The target, an imelysin-like domain-containing protein from an Alphaproteobacteria bacterium: MDRCLLLPVIADNLEEIAAGLLSDWRDGANGFARVAMTPGPDNDYFDSHAEVTLSFLKALHTGLQSIADIELKPVLRDPQLAFLPPAGRELRTMRITLAALAEIYLGTEDGRGISDLVEQRGVDPALDPLMRKAFRMTRETADTIALPLPRAVRDKTEREKVEKLLTQITALRQIVERRLARAVDLQIGFNALDGD

The starting design, an 89-residue minibinder: MLSELREMFQENLSFVRSLPSDSDSDSDEARIIDEILLNFFRTVVRLVLALAEIFQSSSEDGDEDDDDDDDAEEEYRRFISLLSLFFPS

Predicted complex (target, then binder):
Amino acid sequence: MDRCLLLPVIADNLEEIAAGLLSDWRDGANGFARVAMTPGPDNDYFDSHAEVTLSFLKALHTGLQSIADIELKPVLRDPQLAFLPPAGRELRTMRITLAALAEIYLGTEDGRGISDLVEQRGVDPALDPLMRKAFRMTRETADTIALPLPRAVRDKTEREKVEKLLTQITALRQIVERRLARAVDLQIGFNALDGD
Amino acid sequence: MLSELREMFQENLSFVRSLPSDSDSDSDEARIIDEILLNFFRTVVRLVLALAEIFQSSSEDGDEDDDDDDDAEEEYRRFISLLSLFFPS
């Protein structure tokens, strides 16, 4: 199957997923928005607001893990594993994924992030500044990588940037798993992630 | 198609913002978590649409890497797996 022929199919499938998310979100009293906003013992998905919060932390943790384990580590170990370097597509997808993870934590001008819950609880005053700095530095490092990842890991200077990015993402994962989880009184473990 | 999905996104966002909270709690924390949820959903949908544009744009630019359809399929499966974590099964 030709890769050029596969890309439009992938784009169409992603559009179908977006449409499905929108449809599932607004379906009246049984829509996902209402289900997630009404946790309790009769809720099939969420027993409490703590479980809703856990979903946000899982998304951050798994998103960071995906970048580290699927995008970065394989090319650092064997650059030929990513021998389809189309015009930096893997860099573009990695960067927008990282930006989305940052938005989940930080919020936007019109929306709240996990940072607002950290501030509301107030039990770890140094955490929010640390998270903001860590996301900013990580995104800046990602933006400095000038070559597609398979080529970047073969160039001495660019490889150092990729290794630095992996270190920064690993540090972010550890902060999420331990310090952020503690700040919102939750535990993130492989059991909580379901090993997906 | 993508412009239509963006219009649907804006309509659904307005609809979600109009939903009443069923929480009987006076907790400001529960209210904050609901607002995080709204932003979380917006961010995920925006991410999916941005990913779709990247794959569509690459196809339209005439990228002629004809050697590895398995890599594109694997990349897609990885994104689908990531997206499944944003929503409970």
């Amino acid at each position: 199957m030709d890769r050029c022929l596969l890309l439009p199919v992938i784009a169409d499938n992603l559009e179908e997923i977006a449409a499905g998310l929108l449809s599932d979100w607004r379906d009246g009293a049984n829509g996902f928005a209402r289900v997630a906003m009404t946790p309790g013992p009769d809720n099939d998905y969420f027993d409490s607001h703590a479980e809703v919060t856990l979903s946000f932390l899982k998304a951050l943790h798994t998103g960071l893990q995906s970048i580290a384990d699927i995008e970065l580590k394989p090319v650092l170990r064997d650059p030929q594993l990513a021998f389809l370097p189309p015009a930096g597509r893997e860099l573009r997808t990695m960067r927008i994924t990282l930006a989305a993870l940052a938005e989940i934590y930080l919020g936007t001008e019109d929306g709240r992030g996990i940072s607002d819950l950290v501030e509301q609880r107030g039990v770890d005053p140094a955490l929010d500044p640390l998270m903001r700095k860590a996301f900013r530095m990580t995104r800046e490092t990602a933006d400095t990588i000038a070559l597609p990842l398979p080529r970047a890991v073969r160039d001495k200077t660019e490889r150092e940037k990729v290794e630095k990015l992996l270190t920064q993402i690993t540090a972010l994962r550890q902060i999420v798993e331990r310090r952020l989880a503690r700040a919102v009184d939750l535990q993130i473990g492989f059991n909580a992630l379901d090993g997906d | 198609m993508l412009s239509e999905l963006r219009e649907m996104f804006q309509e659904n966002l307005s609809f979600v913002r109009s939903l009443p909270s069923d929480s009987d709690s006076d907790s400001d924390e529960a209210r904050i978590i609901d607002e995080i949820l709204l932003n979380f959903f917006r961010t995920v949908v925006r991410l999916v649409l941005a990913l779709a544009e990247i794959f569509q744009s690459s196809s339209e630019d005439g990228d002629e890497d004809d050697d590895d359809d398995d890599d594109a399929e694997e990349e897609y499966r990885r994104f689908i797996s990531l997206l499944s974590l944003f929503f409970p099964s």

The site was a broad, mostly helical surface. The binder's second helix lay across the target's Leu14, Leu21, Trp25, Phe56, Ile96 and Ile104, with charged residues such as Arg89, Glu103 and Arg112 nearby, and its first and third helices added flanking contacts. All structures and outcomes here were computed, with the effect of each sequence change inferred from a predicted interface and never measured.

The first variant, L38V, S59V and L85A, made no real difference in silico. The binder's Val59 met the target's Leu7 and Pro8 just as serine had, Val38 settled more firmly against Trp25, and Ala85 traded Thr62 for Lys58.

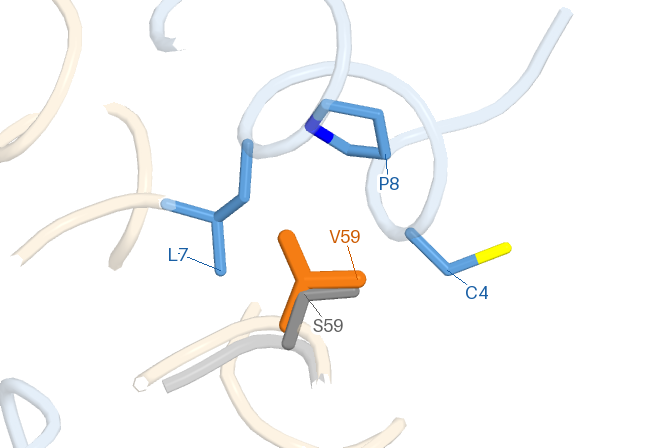
S59V beside the target's Leu7 and Pro8, with the old side chain gray, the new one orange and target residues blue. Each close-up shows one of several predicted models, with close polar atoms joined by dashes; the text counts only contacts that most of the models share.

N12Y, I33H and D68A were predicted to diminish binding. The binder's Ile33 had rested against the target's Val52 and Phe56, and the more polar histidine left both to hydrogen-bond with Thr53. Tyr12 gave up a hydrogen bond to Arg26 for one to the Trp25 backbone, position 68 stayed uninvolved, and the pose moved. Lost hydrophobic contact or the bulkier tyrosine could have been responsible.

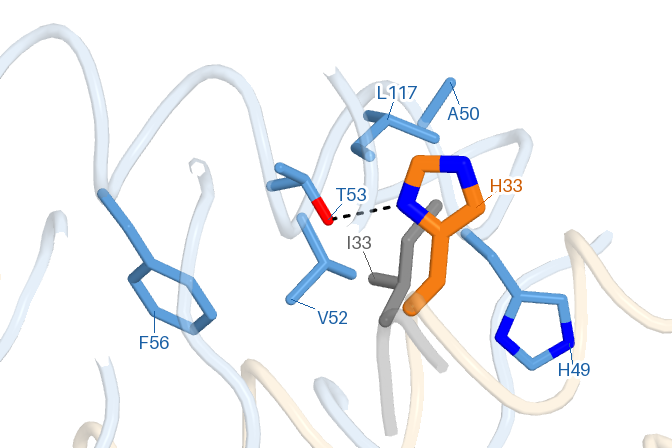
I33H among the target's His49, Val52, Thr53 and Phe56.

With L2E, V45A and L47Q, the modelled interaction held steady. The binder's Gln47 lost the target's Ile96 but kept Ala100 and hydrogen-bonded to Thr97. Glu2 came away from Glu15, and Ala45 kept little of valine's contact with Leu21 and Leu22, so those contacts looked dispensable.

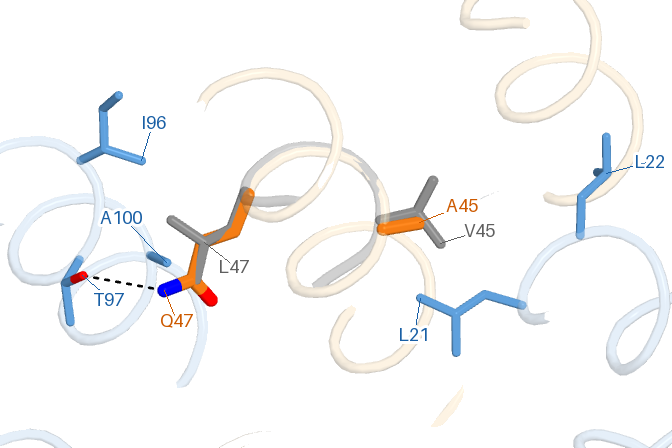
L47Q and V45A with the target's Leu21, Leu22, Ile96, Thr97 and Ala100.

I36D with V45F underperformed severely in silico, and the binder could no longer be placed reliably. Its Ile36 had nestled among the target's Phe56, Arg112, Gly113 and Ile114, where a charged aspartate would probably be costly to bury. Phenylalanine at 45 may also have been too large for the space beside Leu21 and Leu22.

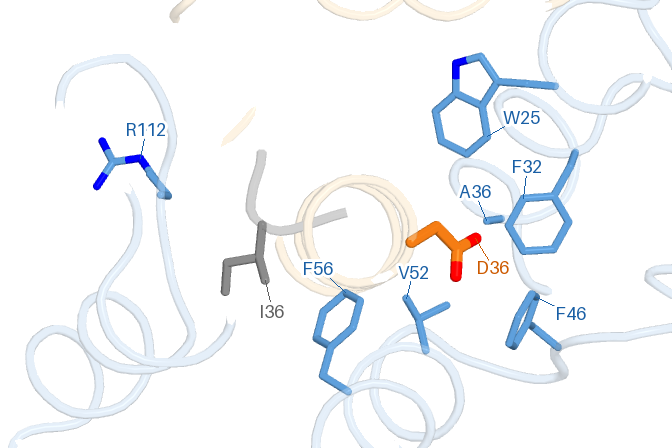
I36D laid onto the earlier design's pose, near the target's Val52, Phe56 and Arg112.

Predicted binding was essentially unchanged by T43V and S57E. The binder's Val43, shaped like threonine but lacking its hydroxyl, stayed against the target's Ala100 and Ile104 and lost the hydrogen bond to Glu103. Glu57 added a salt bridge to Arg92, for no net gain.

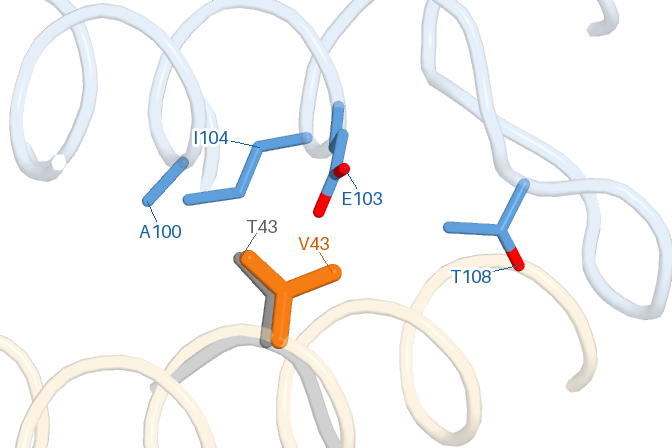
T43V next to the target's Ala100, Glu103 and Ile104.

L2R, R78Y and F86M also left the modelled interaction where it was. The binder's Arg2 only grazed the target's Glu15, Tyr78 kept Ile70 and added Ser66, and Met86 took over phenylalanine's contact with Ala59.

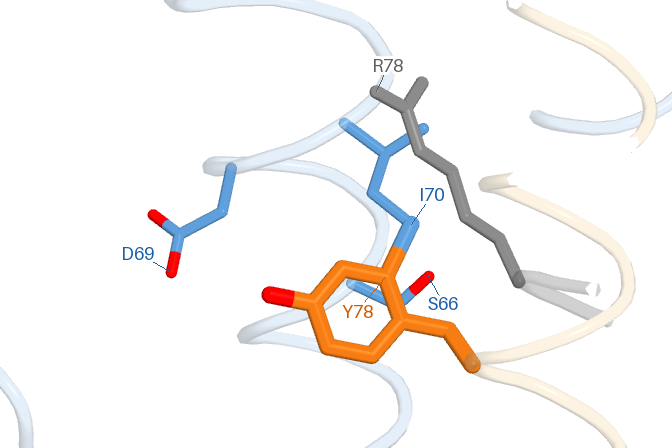
R78Y alongside the target's Ser66, Asp69 and Ile70.

M8E, V45A and I54E performed on a par with the starting design in silico. The binder's Glu8 formed a salt bridge with the target's Arg26. Glu54 formed one with Arg92 while giving up isoleucine's contacts with Arg89, Thr93 and Ile96, so gains and losses may have cancelled. Alanine was again tolerated at 45.

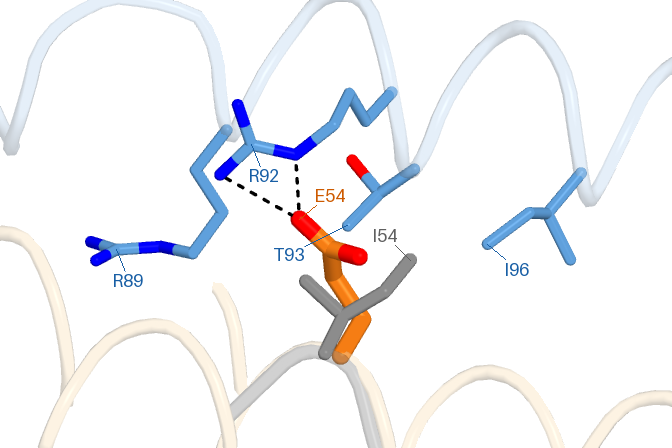
I54E facing the target's Arg89, Arg92, Thr93 and Ile96.

The combination of I32V, L51K and L85P was predicted to be neutral, although the pose moved. The binder's shorter Val32 no longer reached the target's Gln120, and Pro85 let go of Thr62. Lys51 exchanged leucine's contacts with Thr93 and Ile96 for a hydrogen bond to Thr97.

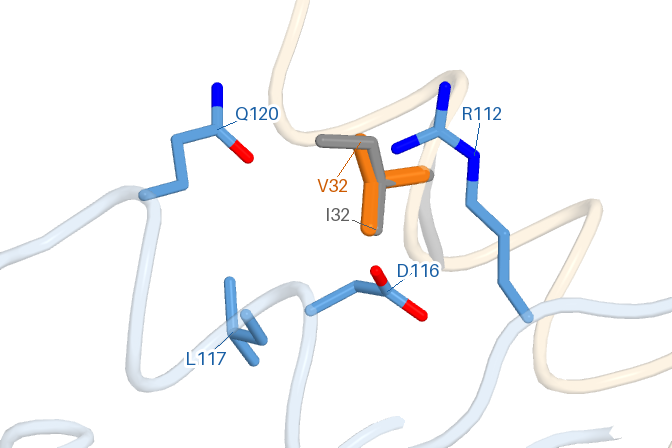
I32V with the target's Arg112, Asp116, Leu117 and Gln120.

The modelled interaction got weaker with P20S, F41A and L47R. The binder's Phe41 had spanned the target's Leu21, Leu22 and Trp25, whereas alanine reached only Trp25, and neighboring Phe40 lost Phe56. Arg47 kept leucine's contacts and hydrogen-bonded to Thr97, while position 20 remained marginal. Removing the ring from a hydrophobic patch seemed the likeliest cause, though it was not tested alone.

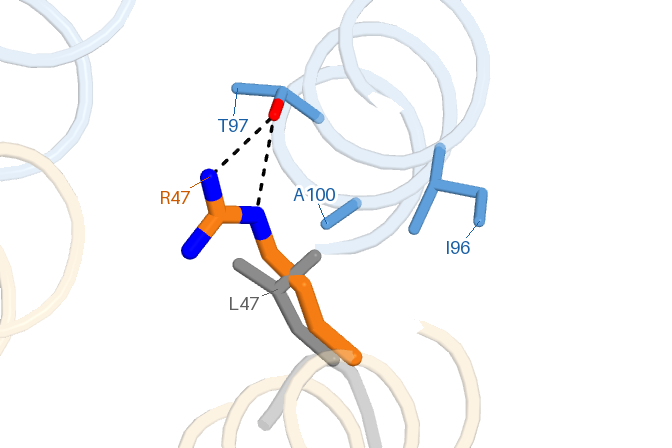
L47R against the target's Ile96, Thr97 and Ala100.

I36W, E73K and R78L were predicted to diminish binding sharply, and no dependable pose emerged. The binder's Glu73 had only brushed the target's Leu6, and Arg78 had touched Ile70. Tryptophan may simply not have fitted Ile36's niche by Phe56 and Gly113. Together with I36D, this suggested a position sensitive to both size and charge, although other substitutions came along each time.

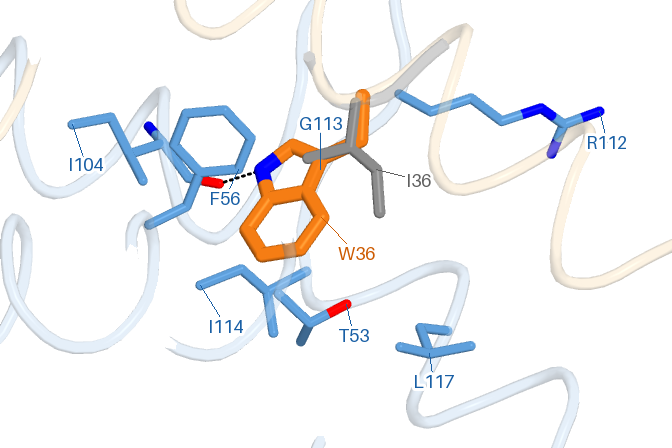
I36W among the target's Phe56, Arg112, Gly113 and Ile114.

L2K with A72Y neither outperformed nor underperformed in silico. The binder's Lys2 made a salt bridge with the target's Glu15. Tyr72, replacing an alanine that hardly reached the target, touched Leu7 and Pro86 and hydrogen-bonded to Arg89. The contacts did not explain why these additions brought no gain.

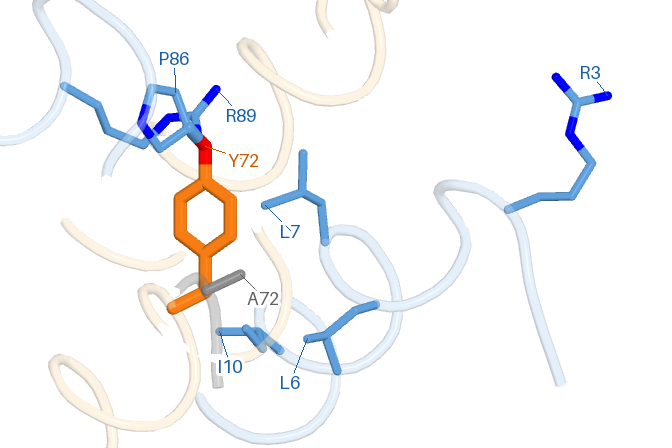
A72Y near the target's Leu7, Pro86 and Arg89.

D34N, L51Y and F86A were predicted to boost binding, and this variant replaced the starting sequence as the best design so far. The binder's Tyr51 kept leucine's contacts with the target's Thr93 and Ile96 and added a hydrogen bond to Thr97. Leucine and lysine had each supplied only one of those features, so having both may have helped. Asn34 kept aspartate's contacts with Met37 and His49, and Ala86 mostly withdrew from Ala59. Elsewhere, the binder's Glu4 gained a salt bridge to Arg26. No single substitution could be credited.

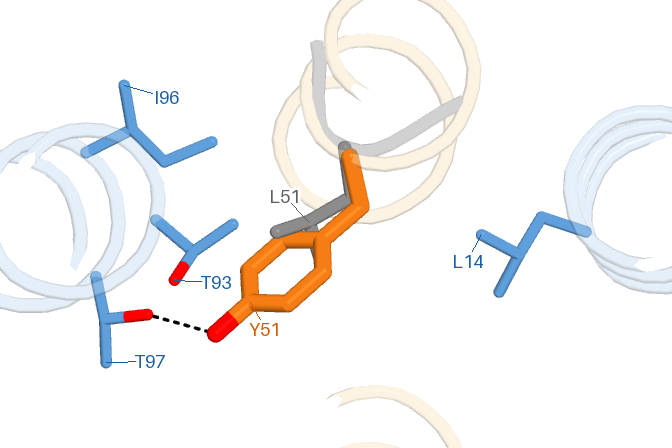
L51Y beside the target's Thr93, Ile96 and Thr97.

On that background, the modelled interaction got stronger with D65S and D71Y, and both were carried forward into the new best design so far. The binder's Asp71 had only skimmed the target's loop of Phe83, Leu84, Pro85 and Pro86, but tyrosine lay along it. Aromatic rings sit well against proline and other nonpolar side chains, making this the more plausible source of the gain. Position 65 had no lasting contact before or after, though an indirect effect remained possible.

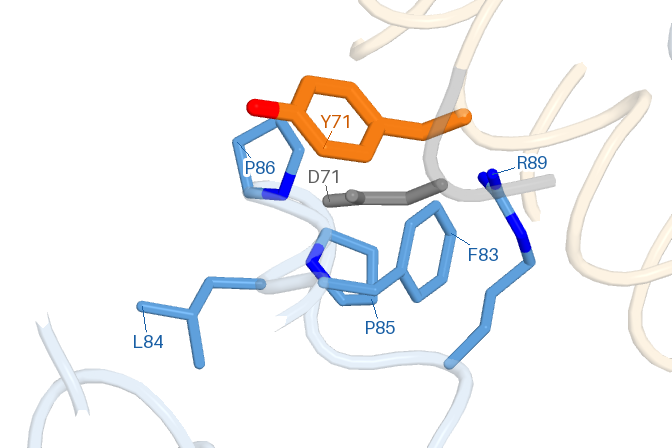
D71Y with the target's Phe83, Leu84, Pro85, Pro86 and Arg89.

E4R, D67Q and L82I underperformed that design by a wide margin in silico. The binder's Arg4 lost glutamate's salt bridge to the target's Arg26, which it would be expected to repel, and contacts along the first helix rearranged. Gln67 scarcely reached Phe83, and Ile82 sat closer to Thr62 and Ser66 than leucine had. The charge reversal was the most obvious suspect.

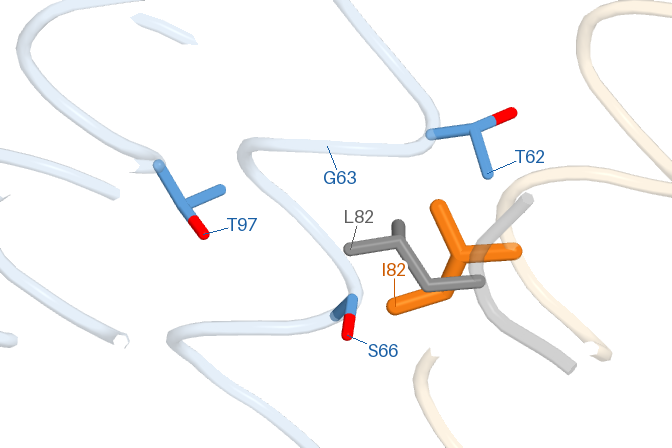
L82I near the target's Thr62, Gly63 and Ser66.

I33V and F87M had no appreciable effect on predicted binding and were not kept. The binder's Val33 lost the target's Leu117 but, unlike the earlier histidine, held on to Val52 and Phe56. Met87 gave up phenylalanine's contacts with Ala59 and Ile104 at no evident cost.

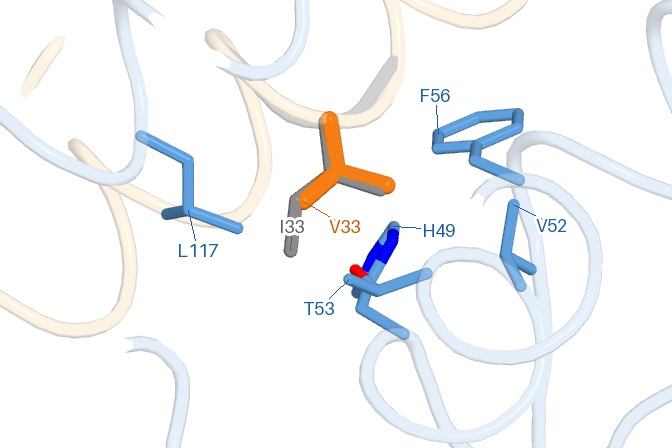
I33V with the target's His49, Val52, Phe56 and Leu117.

Pairing N12S with I33V likewise left the modelled interaction about as strong. The binder's Ser12 hydrogen-bonded to the target's Trp25, where asparagine had simply leaned on it. Val33 behaved as before, supporting the idea that its contacts with Val52 and Phe56 mattered more than reaching Leu117.

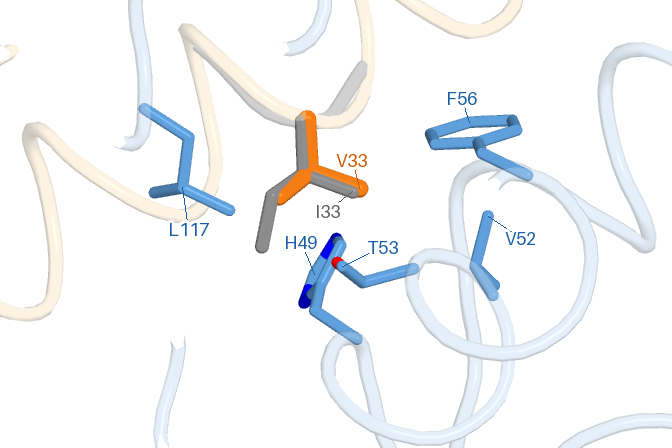
I33V, here from the variant with N12S, near the target's Val52, Phe56 and Leu117.

With N34D, Y51L and Y71D, which restored starting residues, the modelled interaction got much weaker. The binder's Leu51 lost the hydrogen bond to the target's Thr97, Asp71 lost nearly all contact with the Phe83 to Pro86 loop, and the pose moved, although Asp34 regained a hydrogen bond to His49. Ser65 and Ala86 were still present, so they could not sustain the gains by themselves. That pointed toward the tyrosines without excluding Asn34.

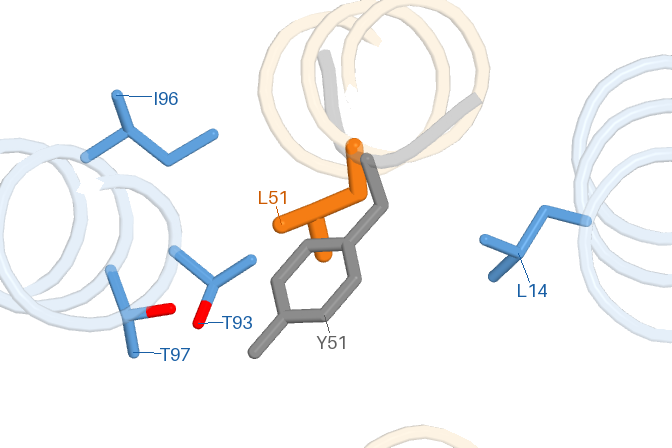
Y51L beside the target's Thr93, Ile96 and Thr97.

E4L, R42P and E64M were predicted to diminish binding, and each removed polar contacts. The binder's Leu4 could not pair with the target's Arg26. Pro42 lost arginine's hydrogen bond to Thr108 and salt bridge to Asp110, and may have strained its helix. Met64 touched Cys4 but lost glutamate's hydrogen bonds to the backbone of Leu6 and Leu7.

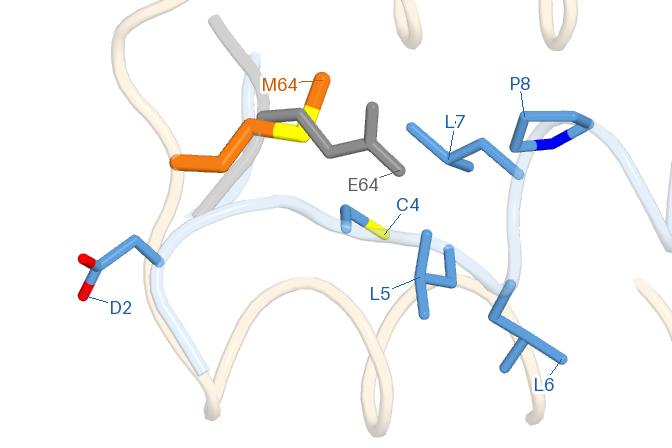
E64M along the target's Cys4, Leu5, Leu6 and Leu7.

The best design overall carried D34N, L51Y, D65S, D71Y and F86A. It far outperformed the starting design in silico, and its interface was predicted with confidence.

The final sequence: MLSELREMFQENLSFVRSLPSDSDSDSDEARIINEILLNFFRTVVRLVLAYAEIFQSSSEDGDESDDDDDYAEEEYRRFISLLSLAFPS

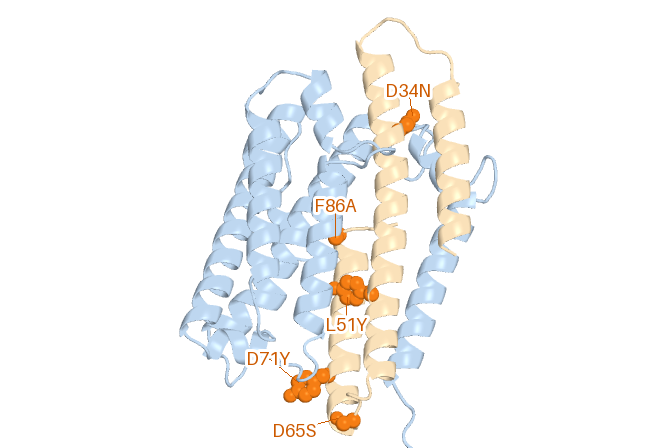
The whole final complex, with the target pale blue, the binder pale orange and side chains that differ from the start as orange spheres.

For this target, the predictions favored a hydrophobic second helix on the binder: isoleucine at 36 and isoleucine or valine at 33 against the target's Phe56, and phenylalanine at 41 over Leu21, Leu22 and Trp25. They also favored tyrosine at binder position 51, combining nonpolar contact with a hydrogen bond to the target's Thr97, and at 71, covering the Phe83 to Pro86 loop. Around that core, the binder's Glu4, Arg42 and Glu64 looked worth keeping for the target's Arg26, Asp110 and Leu6 to Leu7 backbone, respectively.

Binder positions 2, 57 and 85 tolerated change, and added salt bridges did not reliably help. Because substitutions came in groups, the warnings remained inferences, but the predictions argued against charge or bulk at 36, histidine at 33, alanine at 41, proline at 42, a large ring at 45 and losing the negative charge at 4.